# Shaping a minibinder for an archaeal phospholipid-binding protein

The target is an archaeal phospholipid-binding protein of the PBP family.

Target sequence: MKLSSPAFDDGDPIPEKHGYDFDNVSPPLAVEDVPDDAVSLALVVDDPDAKKPAGKVWNHWTVWNVDPATGEIAEGTTPTGATEGRNSYGNSGYGGPKPPDREHTYRFHLYALDTELALDRGSTTAELQEAMAEHVLAEAELRGTFEPR

Starting binder sequence: KLKYHFGGELSDVEKAITKKGYELMEARIESLKNGEDDGDDDEQDEAFEKEIDAFFAQAIKEYPVLKENPDYLAFLRQNMYQLYYDFKRQ

Here is the predicted structure of the unmutated complex.
Amino acid sequence: MKLSSPAFDDGDPIPEKHGYDFDNVSPPLAVEDVPDDAVSLALVVDDPDAKKPAGKVWNHWTVWNVDPATGEIAEGTTPTGATEGRNSYGNSGYGGPKPPDREHTYRFHLYALDTELALDRGSTTAELQEAMAEHVLAEAELRGTFEPR
Amino acid sequence: KLKYHFGGELSDVEKAITKKGYELMEARIESLKNGEDDGDDDEQDEAFEKEIDAFFAQAIKEYPVLKENPDYLAFLRQNMYQLYYDFKRQ
């Protein structure tokens, strides 16, 4: 299973428009080689470099019950039928990078699941991770950087 | 602060801690503007970070309920770091 973006290569800078203080829209994503037995996908976007300036890993975007046939997620959209969780800004959906101190590396982590999840809208990343435990068929990761502006 | 709105509802304790955090930042930035802080940039950054650690440790000691909303604490801490480093980059 592979996760990529037409907007940036793995390990490269995330375009400014996806930052919290800019357009604050989710980047476009491409999904390939999903297991044939996948029932749903989940996506978690986080920032482990936030442990120092925020005291914890910062969650930017949490999505579940994505159709496993989804090949592309367009910029600034949530896949049809999918549900979004609460991010660390306290809002539902995507909240972009805003590193306060230095360049941070952001993780886009995709999971293929053998089930749909019965999580309520606005659930946290921790609740998603608990609910999908023992249901993960495959994982993929895409990384991007963002500098303080 | 108007730039950094937390999307959830804040308790009265969380509102009070937010006010105290920004008052601390206002005082530290004013001290730096007046040349009152000793040390080079690295020493100033370390002193800032230790001060923020102490602020949150004391807030949690005084109001243990703050641990029930870790996203709020993370949001406030990150905003305080943002204010400091925005000033230092000027």

Every structure and binding effect described here is computed, and none is measured.

## Round 1

Substituting A to L at binder position 74 is expected to hurt badly. In helix 4, alanine nestles against target A54, K56 and W58, whereas leucine yields no reliable model of the complex. The space probably suits only a small side chain, so A74 stays.

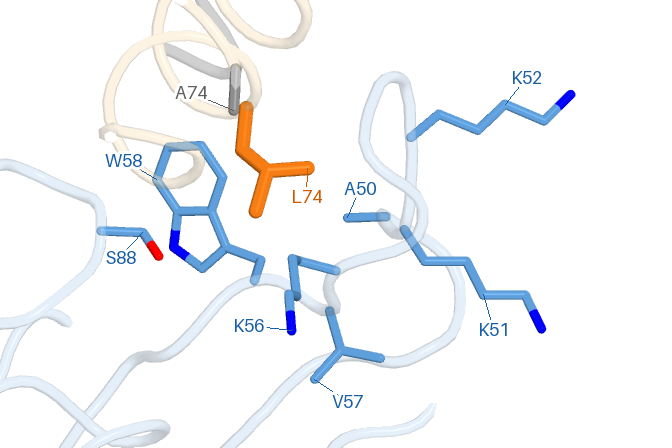
A to L at position 74, with the old side chain in gray, the new in orange, and target residues including K56 and W58 in blue. The close-ups each come from a single predicted structure, whose polar contacts are dashed; the text follows the consensus of the predictions, so the two can differ.

## Round 2

With Y to I at position 81, predicted affinity decreases sharply. This helix 4 tyrosine rests on target P53 and P100, and the isoleucine variant cannot be placed with confidence. Aromatic rings pair well with prolines, which a short, branched side chain may cover poorly.

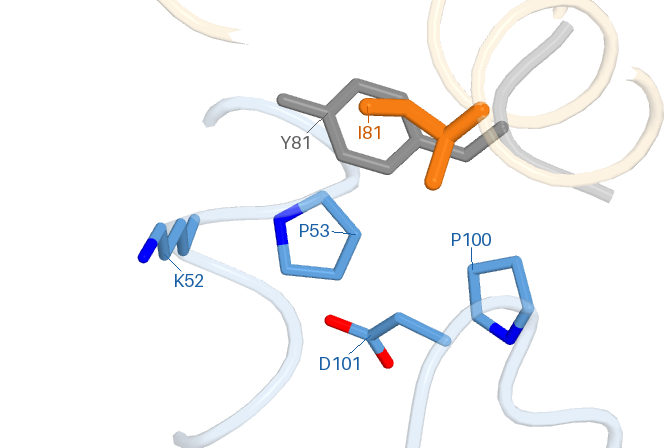
Y to I at position 81, with target K52, P53, P100 and D101.

## Round 3

Y to L at position 81 is expected to give a far weaker binder. The tyrosine's fit against the target prolines again gives way to an uncertain complex. Leucine suits helices better than isoleucine, so their shared problem is more likely the missing ring. Y81 remains.

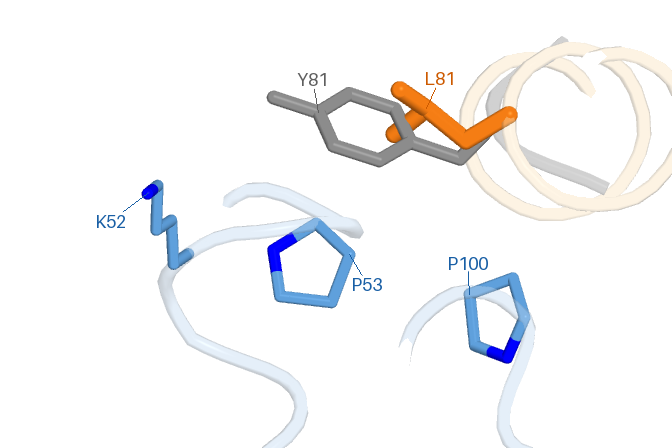
Y to L at position 81, beside target K52, P53 and P100.

## Round 4

After F to Q at position 6, predicted affinity increases. This loop phenylalanine lies against target Y89 and G90, while glutamine has no lasting partner. Binder L2, however, now settles onto target W58, Y89 and K98.

Meanwhile, binder G7 loses its backbone hydrogen bond with target Y89, and binder A74 and Q82 part from target W58 and K98, respectively. Removing the ring seems to let the loop adopt a better arrangement built around L2. Q6 enters the working design.

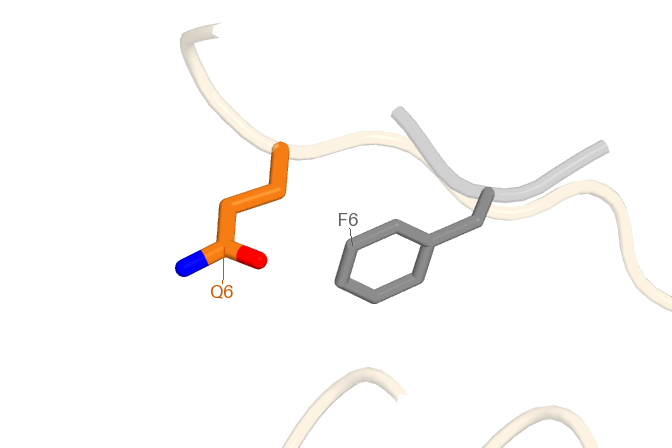
F to Q at position 6, with the old binder overlaid on the new pose and no target residue near enough to draw.

## Round 5

The variant with R to L at position 89 is predicted to bind much more weakly. From helix 4, arginine hydrogen-bonds to the backbone of target P100 and touches target P148. Leucine gives no dependable bound arrangement, plausibly because its side chain is shorter and cannot donate that bond.

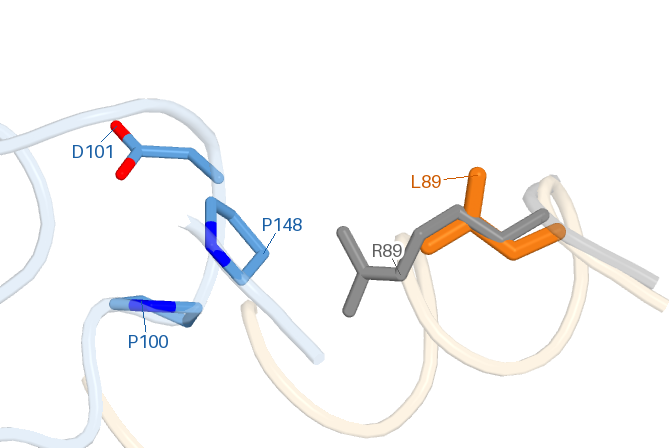
R to L at position 89, overlaid on the earlier pose, with target P100, D101 and P148.

## Round 6

Predicted binding is far weaker with E to Y at position 49. The helix 2 glutamate forms salt bridges with target K52 and R102, despite the like charge of target D101 nearby. Tyrosine leaves the binder's placement unresolved, suggesting that a bulky neutral ring cannot stand in for the acid.

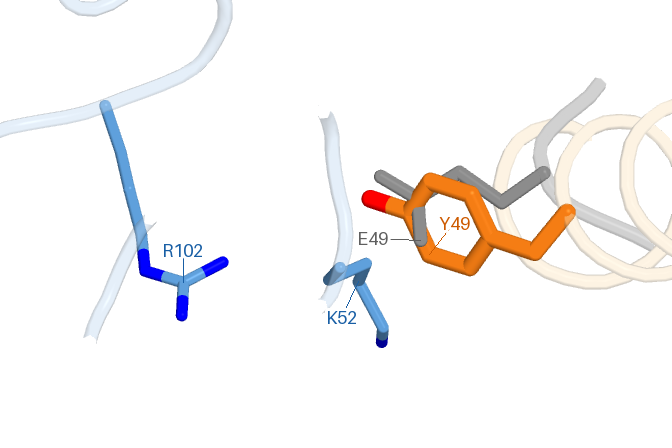
E to Y at position 49, with target K52 and R102.

## Round 7

E to L at position 49 is expected to hurt severely. Leucine cannot reproduce the salt bridges to target K52 and R102, and no convincing complex emerges. A greasy side chain appears ill suited to these charged neighbors, and the working design keeps E49.

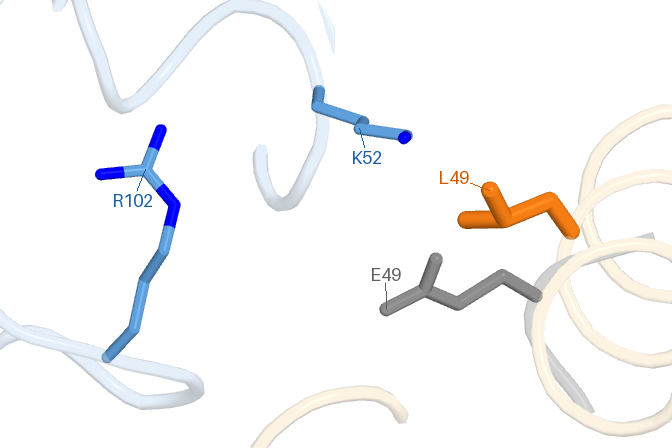
E to L at position 49, next to target K52 and R102.

## Round 8

With Q to W at position 78, predicted affinity is essentially unchanged. At this helix 4 site, tryptophan preserves the hydrogen bonds to the backbone of target P53 and K98 and the contact with P100, and adds packing against target W58, Y89 and K98.

Binder H5 also reaches target Y89, but binder L2 leaves the patch that tryptophan now touches. The gains and losses may cancel, and the substitution is not adopted.

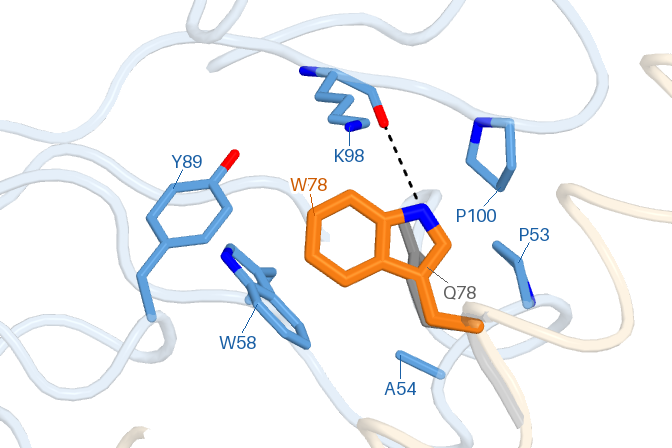
Q to W at position 78, among target P53, W58, Y89, K98 and P100.

## Round 9

Y to F at position 81 is expected to make a weaker binder. Phenylalanine keeps the ring's contacts with target K52, P53 and P100, yet binder L2 comes away from target W58, Y89 and K98. The milder penalty compared with isoleucine or leucine supports a need for the ring, though the contacts do not reveal the hydroxyl's role.

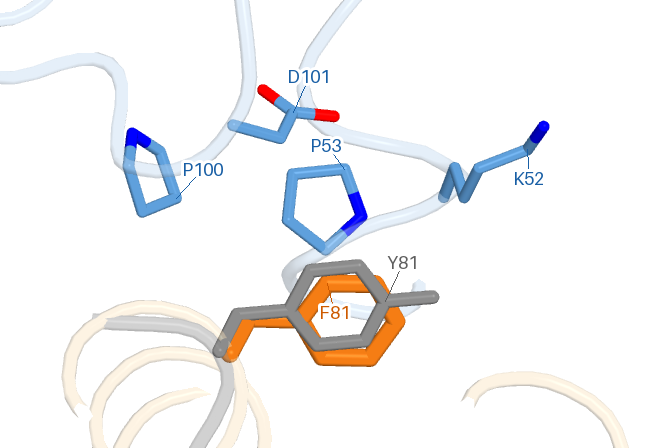
Y to F at position 81, with target K52, P53, P100 and D101.

## Round 10

Predicted affinity decreases steeply with R to Y at position 77. This helix 4 arginine lies along target P53 and A54 and hydrogen-bonds to the backbone of target K52. The tyrosine variant has no trustworthy docked structure, perhaps because a rigid ring cannot follow the same path.

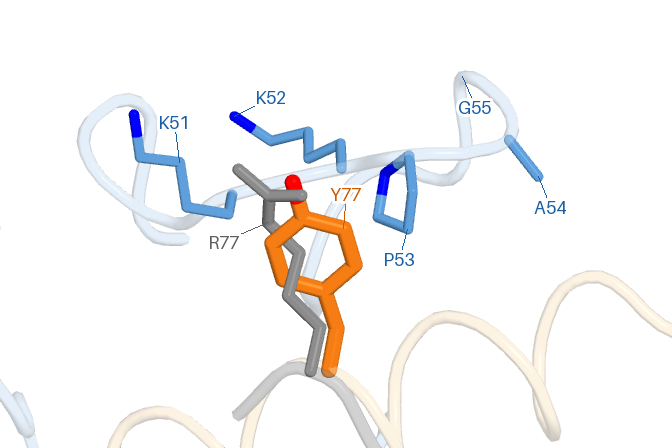
R to Y at position 77, alongside target K51 through G55.

## Round 11

With E to S at position 49, the design is predicted to bind more weakly. Serine only grazes target K52, and the salt bridges to target K52 and R102 disappear. It costs less than tyrosine or leucine, suggesting that losing the charge is harmful and hydrophobic bulk compounds the harm.

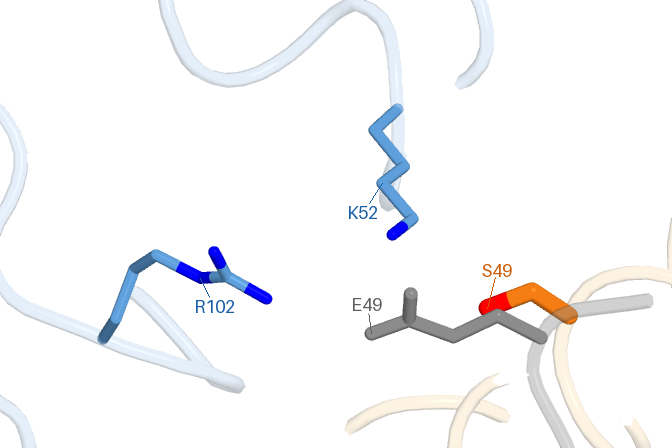
E to S at position 49, with target K52 and R102.

## Round 12

Y to W at position 85 is expected to hurt greatly. The helix 4 tyrosine sits against target P100 and D101, while tryptophan leaves the binding mode in doubt. Its larger ring may not fit, or the lost hydroxyl may matter. Y85 is retained.

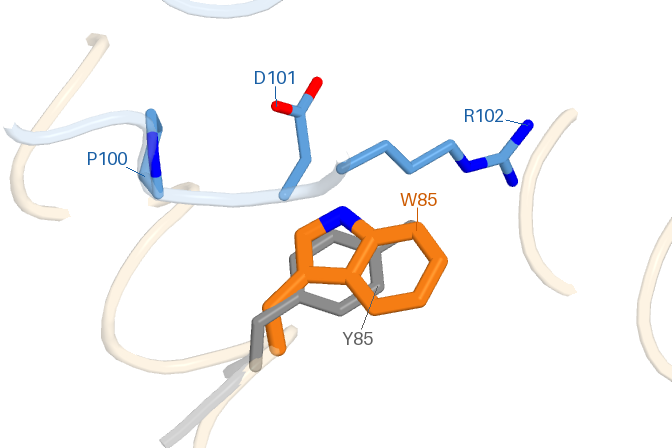
Y to W at position 85, near target P100, D101 and R102.

## Round 13

The design carrying Q to F at position 78 is predicted to bind more tightly. Phenylalanine keeps the backbone hydrogen bond with target P53 and the contact with target P100, and trades the hydrogen bond to target K98 for packing against it.

Unlike tryptophan, it leaves binder L2 in place, so the smaller ring probably adds nonpolar contact without competing with the loop. F78 joins Q6 in the working design.

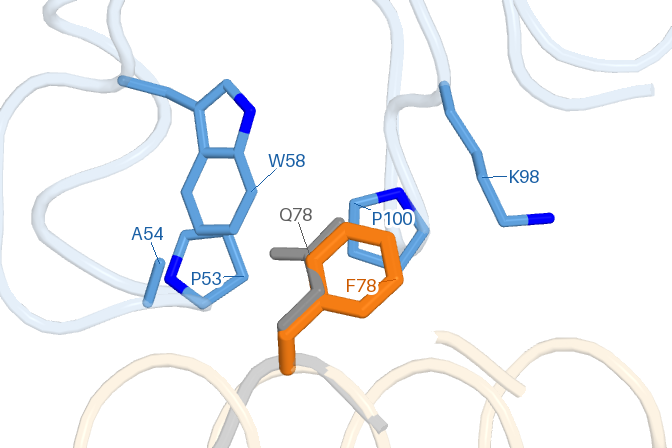
Q to F at position 78, among target P53, A54, W58, K98 and P100.

## Round 14

After Q to Y at position 6, predicted binding is much weaker. Glutamine merely brushes target R86, and tyrosine does little more with target R86 and Y89. Binder L2 lets go of target Y20, W58 and Y89. Binder Y4 meets target K98, but binder K3 brings a like charge close to that lysine.

As with the original phenylalanine, a ring here appears to favor a less useful loop arrangement. Q6 stays.

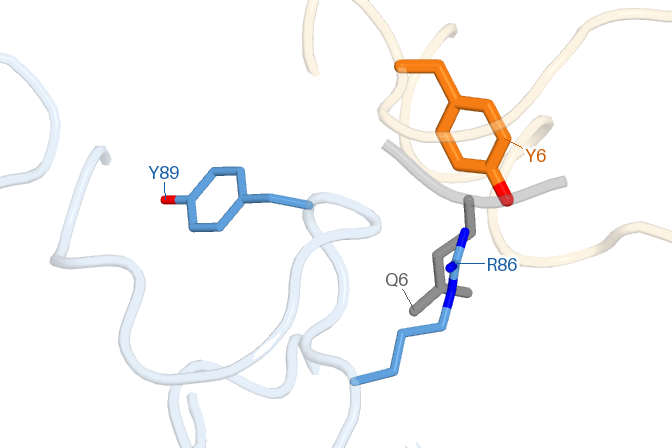
Q to Y at position 6, with the old binder overlaid on the new pose beside target R86 and Y89.

## Round 15

L to K at position 2 is expected to produce a weaker binder. The loop leucine tucks against target Y20, W58, Y89 and K98, whereas lysine only skims target D21 and K98. A positive charge is probably a poor match for a largely aromatic patch that already holds a lysine.

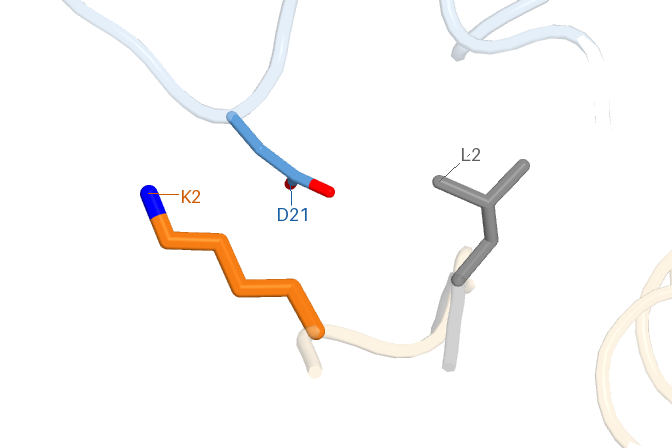
L to K at position 2, with the old binder overlaid on the new pose near target D21.

## Round 16

Predicted binding stays about the same with K to E at position 33. Neither residue engages the target consistently from this helix 1 site, which likely explains why reversing the charge matters so little. The working design keeps K33.

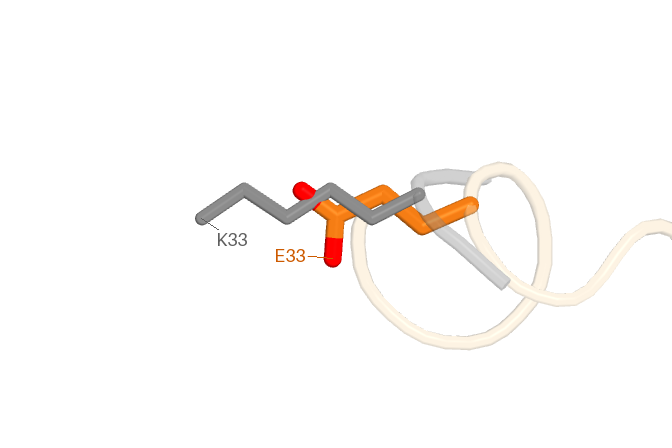
K to E at position 33, with no target residue close enough to show.

## Round 17

With G to P at position 7, predicted affinity decreases. Neither loop residue holds a stable contact with the target, but binder L2 loses its hold on target Y20, W58 and Y89. Proline restricts the backbone and may prevent the loop shape that seats the leucine.

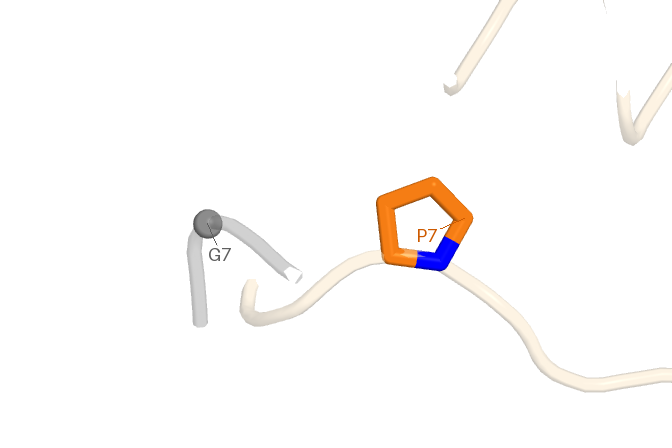
G to P at position 7, with the old binder overlaid on the new pose and no target residue within drawing range.

## Round 18

L to Q at position 2 is expected to hurt. Leucine's packing against target Y20, W58, Y89 and K98 vanishes, and glutamine finds no persistent replacement. Since neutral glutamine and charged lysine both fall short, the patch seems to need a hydrophobic partner.

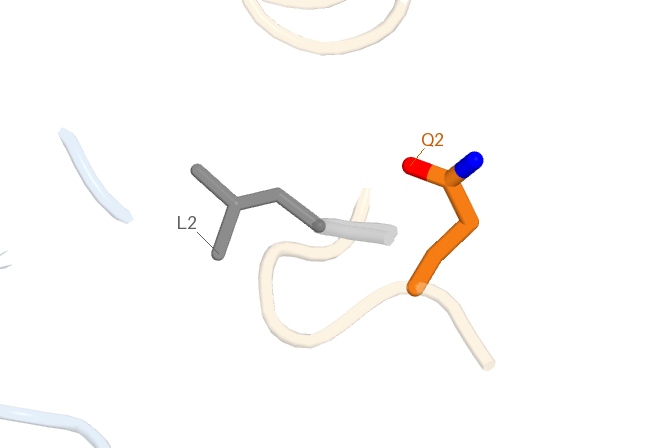
L to Q at position 2, with the old binder overlaid on the new pose and no target residue near enough to appear.

## Round 19

With R to D at position 77, the binder is predicted to bind far more weakly. Arginine's contacts with target K52, P53 and A54 give way to a complex too uncertain to interpret. Aspartate's short side chain cannot donate a hydrogen bond to a backbone carbonyl. Together with the tyrosine result, this points to a need for a long, flexible donor.

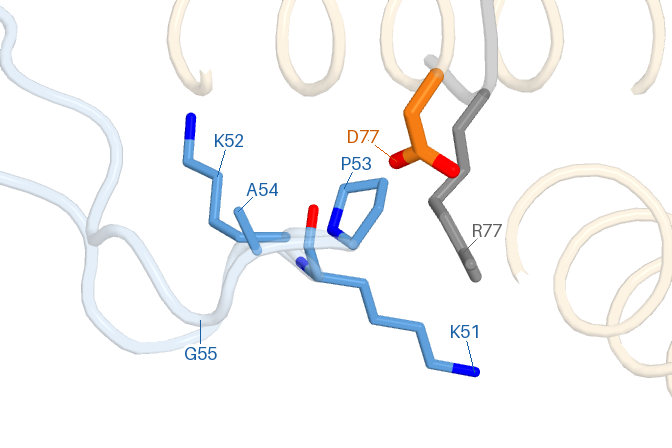
R to D at position 77, alongside target K51 through G55.

## The final design

The best design comes from round 13 and combines F to Q at position 6 with Q to F at position 78. It is expected to be a far stronger binder than the starting design, and its interface is modelled with confidence.

Final binder sequence: KLKYHQGGELSDVEKAITKKGYELMEARIESLKNGEDDGDDDEQDEAFEKEIDAFFAQAIKEYPVLKENPDYLAFLRFNMYQLYYDFKRQ

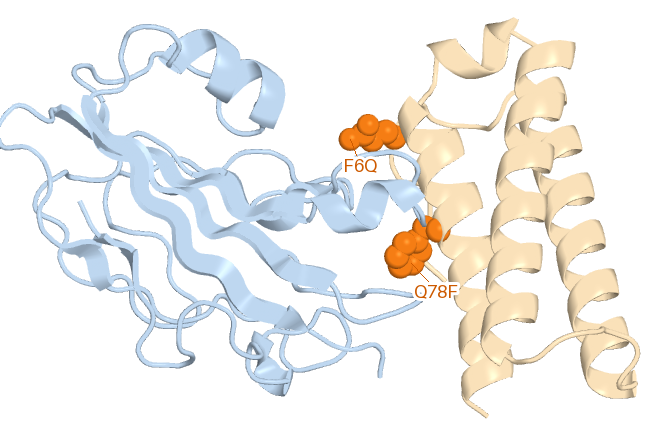
The whole final complex, with the target in pale blue, the binder in pale orange and the substituted side chains Q6 and F78 as orange spheres.

## What this target wants from a binder

The predictions favor an interface carried mainly by binder helix 4, with rings against target P53 and P100: phenylalanine at 78 and tyrosine at 81. Along that helix, they prefer a small alanine at 74, tyrosine at 85 beside target D101 and R102, and arginines at 77 and 89 that hydrogen-bond to the target backbone. Binder D71 pairs with target K56, and binder F75 rests on target W58 and Y89, though neither position is varied here.

Beyond that helix, the predictions favor an acid at binder position 49 for target K52 and R102, and a hydrophobic leucine at 2 for the patch of target Y20, W58, Y89 and K98. Glutamine at 6 and glycine at 7 appear to help indirectly, by letting that leucine settle.

On the binder, the predictions argue against extra bulk at 74 or 85, aliphatic residues at 81, replacing the charged residues at 49, 77 or 89, polar residues at 2, aromatic rings at 6 and proline at 7.